User: The target is the iron-binding protein IscA from Pseudomonadota.

Target sequence: MTVKLTESAAHRVASYLQKRGHGVGLRVGVKKTGCSGYAYQLDYADQVEDGDVVFEDRGVKLIVDNSSLPFVDGTEVDFVKDGLNEAFRFRNPNAKGECGCGESFNV

Starting antibody Fv, numbered sequentially along each chain: VH: QVQLVQSGAEVKKPGSSVKVSCKASGYTFTDYPMHWVRQAPGQGLEWIGVIDPELGGAAYNQKFKGRATITADKSTSTAYMELSSLRSEDTAVYYCARRDYVKYSPTYGFDVWGQGTLVTVSS VL: QIQLTQSPSSLSASVGDRVTITCSASSSVKSIYWYQQKPGKAPKAWIYKTSNLQSGVPSRFSGSGSGTDYTLTISSLQPEDFATYYCQQDKYVPFTFGGGTKVEIK

The predicted pose of the binder on its target:
Amino acid sequence: MTVKLTESAAHRVASYLQKRGHGVGLRVGVKKTGCSGYAYQLDYADQVEDGDVVFEDRGVKLIVDNSSLPFVDGTEVDFVKDGLNEAFRFRNPNAKGECGCGESFNV
Amino acid sequence: QVQLVQSGAEVKKPGSSVKVSCKASGYTFTDYPMHWVRQAPGQGLEWIGVIDPELGGAAYNQKFKGRATITADKSTSTAYMELSSLRSEDTAVYYCARRDYVKYSPTYGFDVWGQGTLVTVSS
Amino acid sequence: QIQLTQSPSSLSASVGDRVTITCSASSSVKSIYWYQQKPGKAPKAWIYKTSNLQSGVPSRFSGSGSGTDYTLTISSLQPEDFATYYCQQDKYVPFTFGGGTKVEIK
């Protein structure tokens, strides 16, 4: 079971946490939608909570709530520049696209 | 009463596949992740993977990725674990276990277990 | 993956004895779960989040610890407590269990 960051995403997270001066990693989660699908969510985490699962990749902690765990196997988090926009993107080749909701997030 | 009832024991030859069922009752099946854990004779416990029964997302211990497939049928409140390319080392009792959780609240871990399904792999 | 090392692997004790079982993690796991298993039966949830007793677990059981070092203690062993006890971590995937500690009648 793997949750990974691209080099670009890992650099962005590490850079942000250093500038912020606190935080332990990147929180990766899912929120179920009203169309029987789900959307990935990102946030910066200040601590690992009870019920969290931890992954490490490229020196960055990825923190996943237990309820989100079934959806993150094989997820790669990328950080992309699309014209003037900068955003984290998720890729999961194991995801079954039941609904077109919420594949990209700004953090 | 919360209950997980598993399918009966199986004897399999190496190279074949097995599919174990786990029928849930006494609770809302889609509200709780379902895990699979195995125990070889005289050995400890080994986590296989988990499924979200509502949406079918599944995650696996890397050791079993490519051989294990975990599925759920909401209409029958039944989870399944299929293990392919069986070897003698796969001889074990296979358990389904419900994960109790509430986001941002204390969790009780694996709070309800099925009775176990013995799978024997012998040539 | 996180290795959980339980000690001892087995012990013999008499009714009324105080029993202590340890679980040592290869890295910090924040908390540990404990399961009781009797021969031929599925494991039962016993202690969650290090020190909290599952419903129906007698008060003679207690759990403690932090970081890498955790214990389960039975203050006065009873006949129904003879079983194998497993610790478990759920902070890193794959989830892992200790090798078990078998508590036997002396």
């Amino acid at each position: 079971m793997t949750v990974k960051l691209t080099e670009s995403a890992a650099h962005r997270v590490a850079s942000y946490l250093q500038k912020r001066g606190h935080g332990v990693g990147l929180r990766v989660g899912v929120k179920k939608t009203g169309c029987s699908g789900y959307a990935y969510q990102l946030d910066y985490a200040d601590q690992v909570e009870d019920g969290d699962v931890v992954f490490e990749d490229r020196g960055v902690k990825l923190i996943v709530d237990n309820s989100s765990l079934p959806f993150v196997d094989g997820t790669e988090v990328d950080f992309v520049k699309d014209g003037l926009n900068e955003a984290f993107r998720f890729r999961n080749p194991n995801a079954k696209g039941e609904c077109g909701c919420g594949e990209s997030f700004n953090v | 009463q919360v209950q997980l009832v598993q399918s009966g024991a199986e004897v399999k030859k190496p190279g074949s596949s097995v599919k174990v069922s786990c029928k849930a009752s006494g609770y809302t099946f889609t509200d709780y992740p379902m895990h699979w854990v195995r125990q070889a004779p005289g050995q400890g416990l080994e986590w296989i993977g988990v499924i979200d029964p509502e949406l079918g997302g599944a995650a696996y211990n890397q050791k079993f990725k490519g051989r294990a497939t975990i599925t759920a049928d909401k209409s029958t409140s039944t989870a399944y674990m299929e293990l392919s390319s069986l070897r003698s080392e796969d001889t074990a009792v296979y358990y389904c276990a419900r994960r109790d959780y509430v986001k941002y609240s204390p969790t009780y871990g694996f709070d309800v277990w099925g009775q176990g399904t013995l799978v024997t792999v012998s040539s | 993956q996180i290795q959980l090392t339980q000690s001892p692997s087995s012990l013999s004790a008499s009714v009324g004895d105080r029993v202590t079982i340890t679980c040592s993690a290869s890295s910090s796991v924040k908390s540990i779960y404990w399961y009781q298993q009797k021969p031929g039966k599925a494991p039962k949830a016993w202690i969650y989040k290090t020190s909290n007793l599952q419903s129906g677990v007698p008060s003679r059981f207690s759990g403690s610890g932090s970081g890498t070092d955790y214990t389960l203690t039975i203050s006065s062993l009873q006949p129904e407590d003879f079983a194998t006890y497993y610790c478990q971590q759920d902070k890193y995937v794959p989830f892992t269990f200790g090798g078990g500690t078998k508590v036997e009648i002396k």

All structures and effects on binding here are computed rather than measured.

What does heavy A59V with light D90Y do?

Reply: Heavy Ala59, in CDR-H2, rests against target Met1, Pro70 and Asp73. Light Asp90, in CDR-L3, grazes target Asp52, Val53 and Asn66. The mutant comes out behind in the prediction, so the starting Fv remains the current lead. No reliable complex emerges. Both replacements are larger and may crowd their surroundings, but their effects cannot be separated.

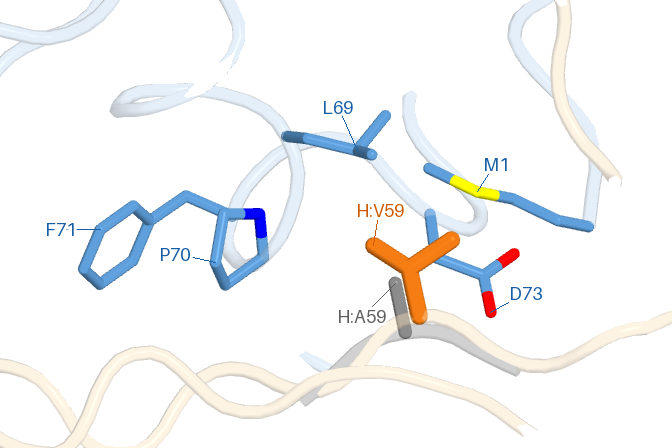
Heavy A59V is overlaid on the lead's pose near target Met1, Pro70 and Asp73, with the old side chain gray, the new one orange and target residues blue. Only one of the repeated predictions is pictured each time, with dashes for its possible hydrogen bonds; the text follows the consensus of the predictions, so the two can differ.

User: What about heavy K103D with light V93L?

Reply: Heavy Lys103, in CDR-H3, just reaches target Asp65, while light Val93, in CDR-L3, nestles among target Met1, Phe55 and Leu69. Predicted affinity falls, and the new contacts are uncertain. Aspartate could repel target Asp65, or leucine could fit the hydrophobic patch less well.

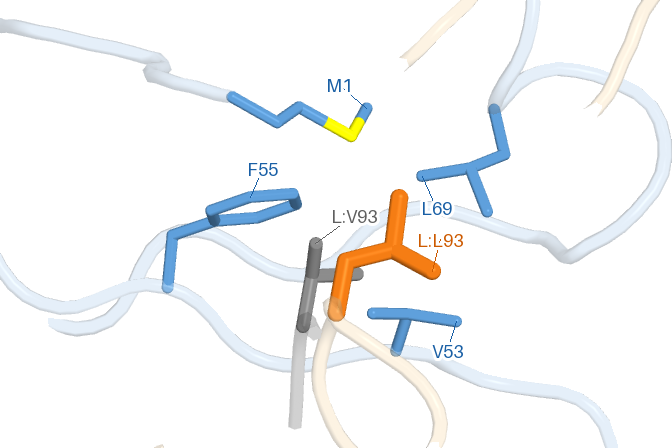
Light V93L is superimposed on the lead's pose beside target Met1, Val53, Phe55 and Leu69.

User: And heavy L55D with light K91R?

Reply: Heavy Leu55, in CDR-H2, lies against target Lys32, Ser36 and Phe71. Light Lys91, in CDR-L3, hydrogen-bonds to the backbone of target Glu49 and Asp52, and its own backbone pairs with target Val54. This pair comes out behind in the prediction, without a dependable placement. Arginine can still donate hydrogen bonds, so a charge beside target Phe71 seems the likelier cost.

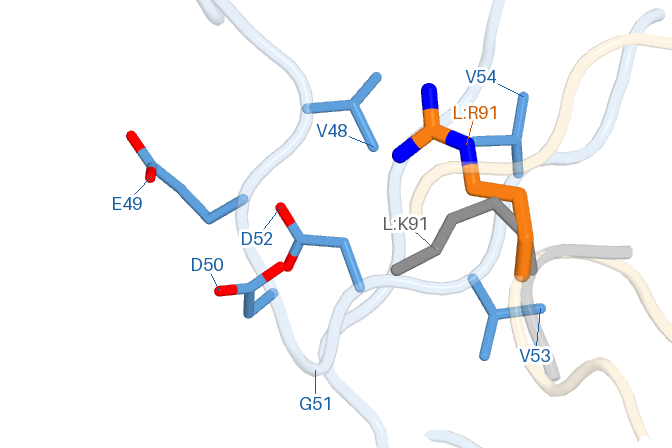
Light K91R is laid onto the lead's pose along target Val48 to Val54.

User: How does heavy Y101D fare?

Reply: Heavy Tyr101, in CDR-H3, leans on target Ser67. With aspartate there, predicted affinity falls and the binding geometry is unresolved. A short, charged side chain probably cannot replace the ring's broad packing surface.

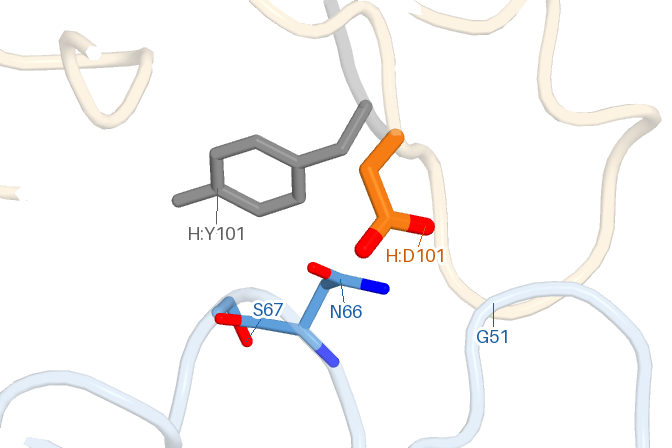
Heavy Y101D is shown with target Gly51, Asn66 and Ser67.

User: What happens with light K91I?

Reply: Light Lys91 donates hydrogen bonds to the backbone of target Glu49 and Asp52. The mutant comes out behind in the prediction, with no trustworthy arrangement to inspect. Isoleucine's side chain cannot make those bonds and offers no positive charge to this acidic stretch, which plausibly explains the loss.

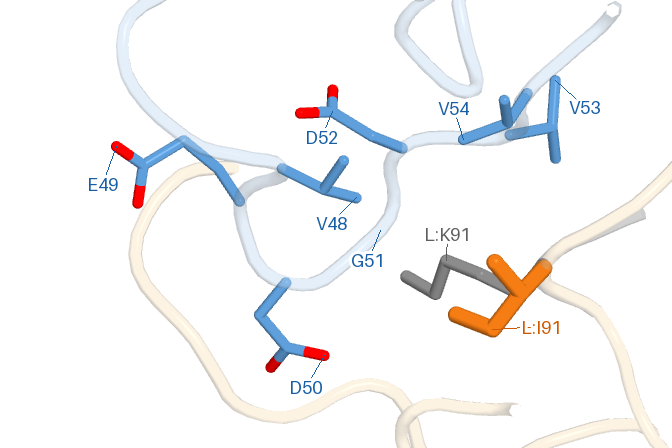
Light K91I appears beside target Val48 to Val54.

User: Suppose heavy A58K is paired with light V93F?

Reply: Heavy Ala58, in CDR-H2, shares a backbone hydrogen bond with target Pro70, and light Val93 meets target Met1, Phe55 and Leu69. Predicted affinity falls, leaving the docking unclear. Both larger replacements for light Val93 now appear in losing mutants, which suggests limited room, though neither is tested alone.

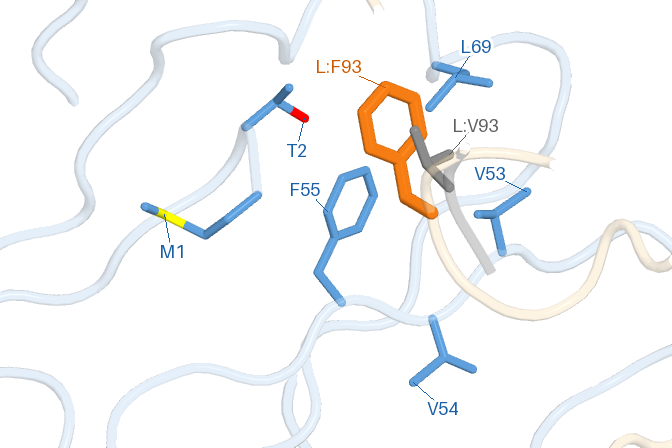
Light V93F is drawn among target Met1, Val53, Phe55 and Leu69.

User: What about heavy E54R with light Y92E?

Reply: Heavy Glu54, in CDR-H2, forms a salt bridge with target Lys32, and light Tyr92, in CDR-L3, covers target Val54. The prediction puts this mutant behind and yields no convincing complex. Arginine may repel target Lys32, while glutamate trades aromatic packing for a charge near an acidic stretch. Either could contribute.

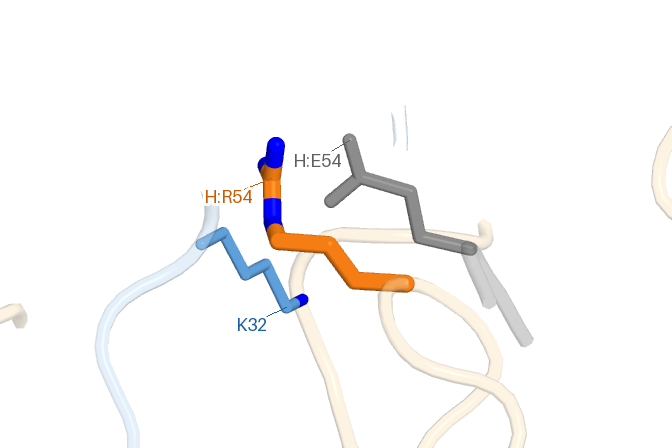
Heavy E54R is overlaid on the lead's pose next to target Lys32.

User: And heavy G57R with light D90I?

Reply: Heavy Gly57, in CDR-H2, brushes target Pro70 and Phe71, and light Asp90 has only marginal contact with target Asp52, Val53 and Asn66. Predicted affinity falls, with no settled orientation. Such faint contacts do not explain the result, although replacing glycine can strain a loop.

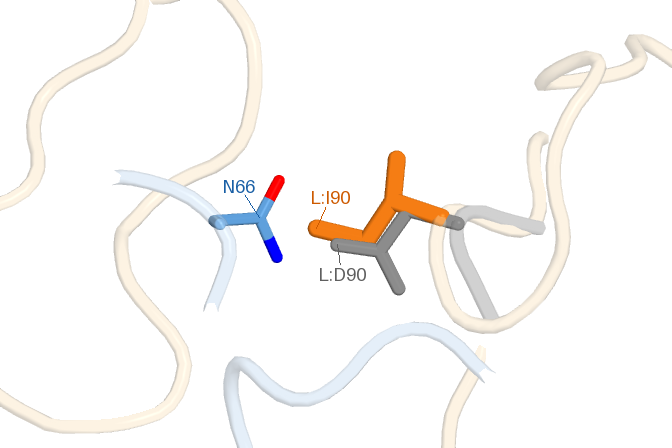
Light D90I is superimposed on the lead's pose near target Asn66.

User: What does light D90L do?

Reply: Light Asp90 only skims target Asp52, Val53 and Asn66. Leucine comes out behind in the prediction, and its contacts cannot be assigned reliably. Aspartate might help shape CDR-L3 in this sequence, but the contacts offer no clear reason.

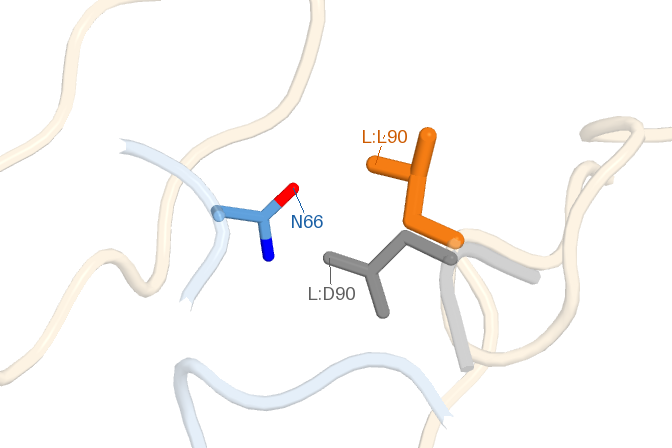
Light D90L is shown near target Asn66.

User: How about heavy L55R/A58K?

Reply: Heavy Leu55 contacts target Lys32, Ser36 and Phe71, and heavy Ala58 bonds through its backbone to target Pro70. Predicted affinity falls, so the starting Fv is still the current lead. The complex is too uncertain to read, but added positive charge near target Lys32 and lost hydrophobic packing are both plausible costs.

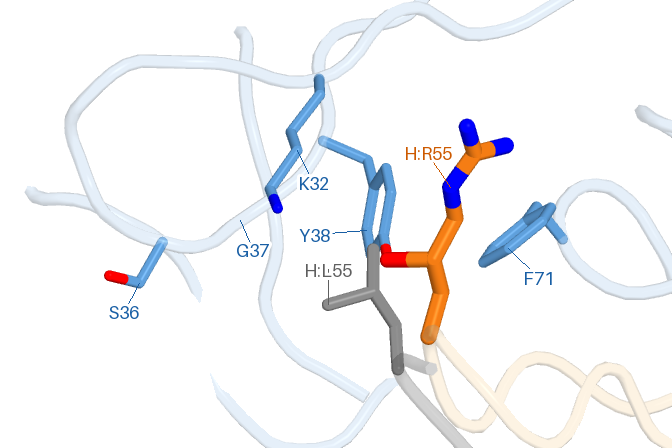
Heavy L55R appears with target Lys32, Ser36, Tyr38 and Phe71.

User: What happens with light D90L/K91R?

Reply: Light Asp90 grazes target Asp52, Val53 and Asn66, while light Lys91 bonds to the backbone of target Glu49, Asp52 and Val54. The mutant comes out ahead in the prediction and becomes the current lead. Light Arg91 keeps those hydrogen bonds and adds packing against target Val48 and Val54. Light Leu90 makes only glancing contact with target Asp52 and Val53.

Since light D90L alone loses, arginine makes the difference in this background, probably because its flat guanidinium group can both pack and donate hydrogen bonds. Whether it needs the neighboring leucine is unknown.

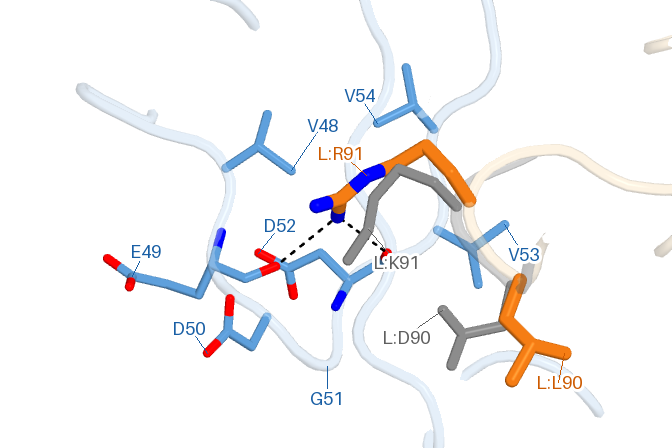
Light D90L/K91R is shown along target Val48 to Val54.

User: What does heavy L55F/R99L do to that lead?

Reply: Heavy Leu55 touches target Lys32, Ser36 and Phe71. Heavy Arg99, in CDR-H3, lies against target Asn66 and hydrogen-bonds to it. Predicted affinity rises, and both mutations carry forward.

Heavy Phe55 meets target Lys32, Tyr38 and Phe71, while heavy Leu99 stays against target Asn66 without the hydrogen bond. Heavy Tyr101 now reaches target Gly51, and heavy Lys103 gains packing and a salt bridge with target Asp65. Salt bridges from heavy Asp52 to target Lys32 and from light Lys49 to target Asp50 disappear. The smaller leucine may let CDR-H3 settle closer, though this pair alone cannot assign credit.

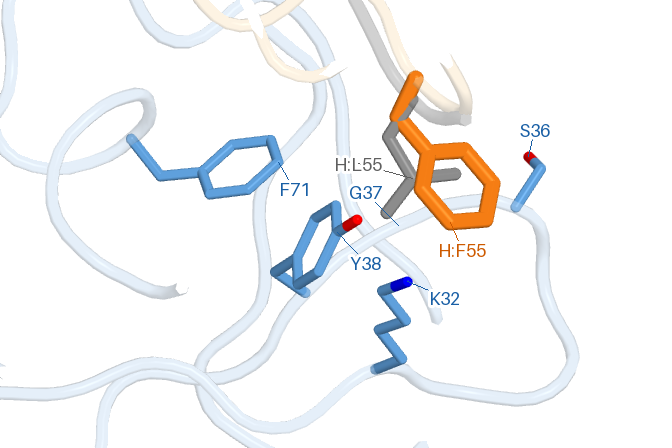
Heavy L55F is drawn with target Lys32, Ser36, Tyr38 and Phe71.

User: And heavy D52L/F55E?

Reply: Heavy Asp52, in CDR-H2, rests on target Pro70 and Phe71, and heavy Phe55 contacts target Lys32, Tyr38 and Phe71. This mutant comes out far behind in the prediction, so the current lead stays.

Heavy Leu52 touches target Ser67, Pro70 and Phe71, but heavy Glu55 retains only target Phe71. Heavy Glu54 loses its salt bridge to target Lys32, and target Pro70 loses its packing with heavy Val50 and its backbone bond with heavy Ala58. New contacts from heavy Ala59 to target Pro70 and heavy Tyr101 to target Asp65 apparently cannot offset the disruption across CDR-H2.

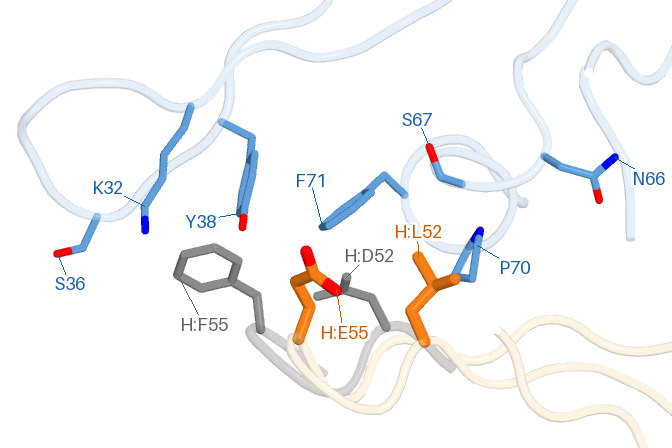
Heavy D52L/F55E appears with target Lys32, Tyr38, Ser67, Pro70 and Phe71.

User: What about heavy F55L?

Reply: Heavy Phe55 sits against target Lys32, Tyr38 and Phe71. With leucine back, predicted affinity rises, making this the current lead. Heavy Leu55 keeps those partners and adds target Ser36. Heavy Asp52 regains its salt bridge to target Lys32, heavy Glu54 presses against that lysine, and heavy Ala59 contacts target Pro70. Leucine seems to fit this spot better than the bulkier ring.

This mutant differs from the light D90L/K91R lead only by heavy R99L, so that mutation accounts for the earlier paired gain.

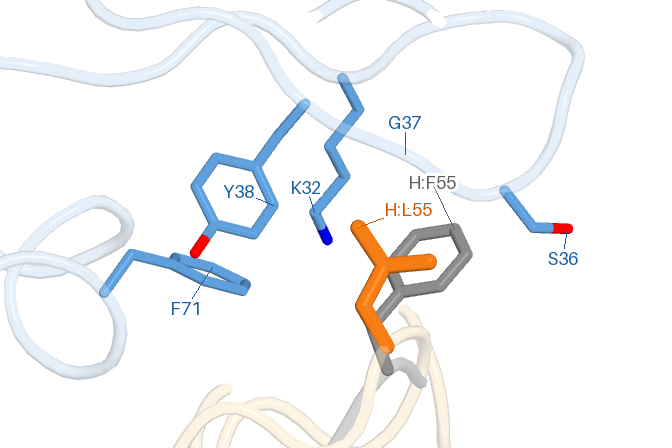
Heavy F55L is shown beside target Lys32, Ser36, Tyr38 and Phe71.

User: How does heavy D52E/Y101D fare?

Reply: Heavy Asp52 forms a salt bridge with target Lys32 and touches target Pro70 and Phe71. Heavy Tyr101 spans target Gly51, Asn66 and Ser67 and hydrogen-bonds to target Asp65. Predicted affinity falls sharply, and neither mutation is kept.

Heavy Glu52 retains the packing but loses the salt bridge, while heavy Asp101 scarcely reaches target Gly51 and Asn66. Heavy Leu55 loses target Lys32, and heavy Ala58 and Ala59 lose their respective bond and packing with target Pro70. Heavy Thr107 and light Lys30 gain hydrogen bonds to the backbone of target Gly51 and Val48, respectively. Heavy Y101D also loses alone in the starting Fv, so the missing ring probably contributes, and the longer glutamate may add to the cost.

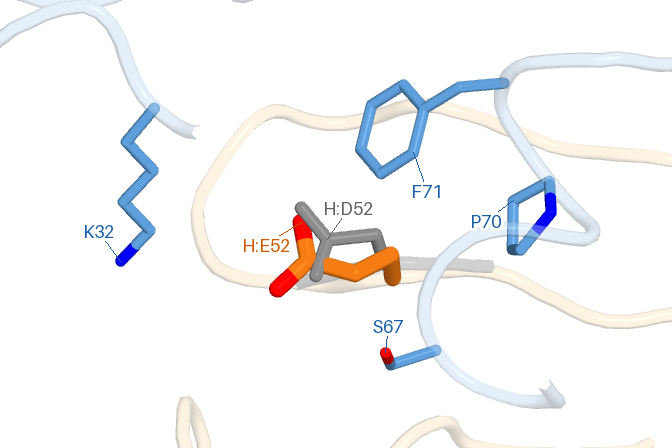
Heavy D52E is drawn with target Lys32, Ser67, Pro70 and Phe71.

User: Which design is best overall, and what does this target want from a binder?

Reply: The Fv with heavy R99L and light D90L/K91R is best. It comes out far ahead of the start in the prediction, with a confidently modelled interface.

Its sequence is: VH: QVQLVQSGAEVKKPGSSVKVSCKASGYTFTDYPMHWVRQAPGQGLEWIGVIDPELGGAAYNQKFKGRATITADKSTSTAYMELSSLRSEDTAVYYCARLDYVKYSPTYGFDVWGQGTLVTVSS VL: QIQLTQSPSSLSASVGDRVTITCSASSSVKSIYWYQQKPGKAPKAWIYKTSNLQSGVPSRFSGSGSGTDYTLTISSLQPEDFATYYCQQLRYVPFTFGGGTKVEIK

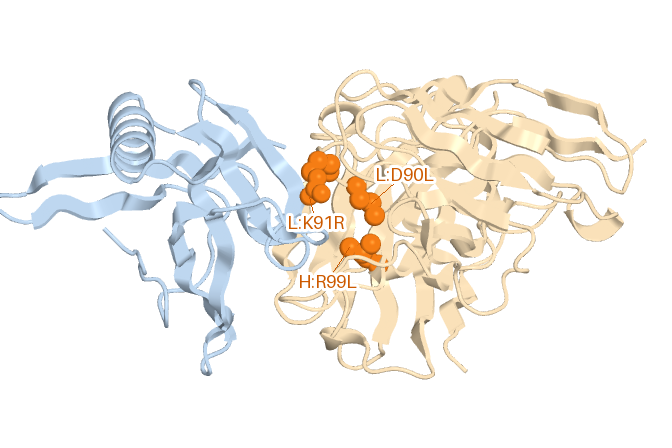
The whole complex shows the target in pale blue and the binder in pale orange, with side chains that differ from the start as orange spheres.

In CDR-H2, the predictions favor acidic heavy Asp52 and Glu54 facing target Lys32, with a medium-sized hydrophobic heavy Leu55 against target Tyr38 and Phe71. Small heavy Ala58 and Ala59 sit beside target Pro70. In CDR-H3, they favor leucine over arginine at heavy 99, aromatic heavy Tyr101, and positive heavy Lys103 near target Asp65.

In CDR-L3, they favor a long hydrogen-bond donor, light Arg91, along the backbone of target Glu49 and Asp52, with light Leu90 supported only alongside it. Light Tyr92, Val93 and Phe95 cover the hydrophobic surface of target Val53, Val54, Phe55 and Leu69.

The predictions argue against aspartate at heavy 101, isoleucine at light 91 and phenylalanine at heavy 55. Less firmly, because the evidence comes from paired mutations, they disfavor either charge at heavy 55, charge reversal at heavy 54 or 103, replacing heavy Asp52, and extra bulk at heavy 57 to 59 or light 93.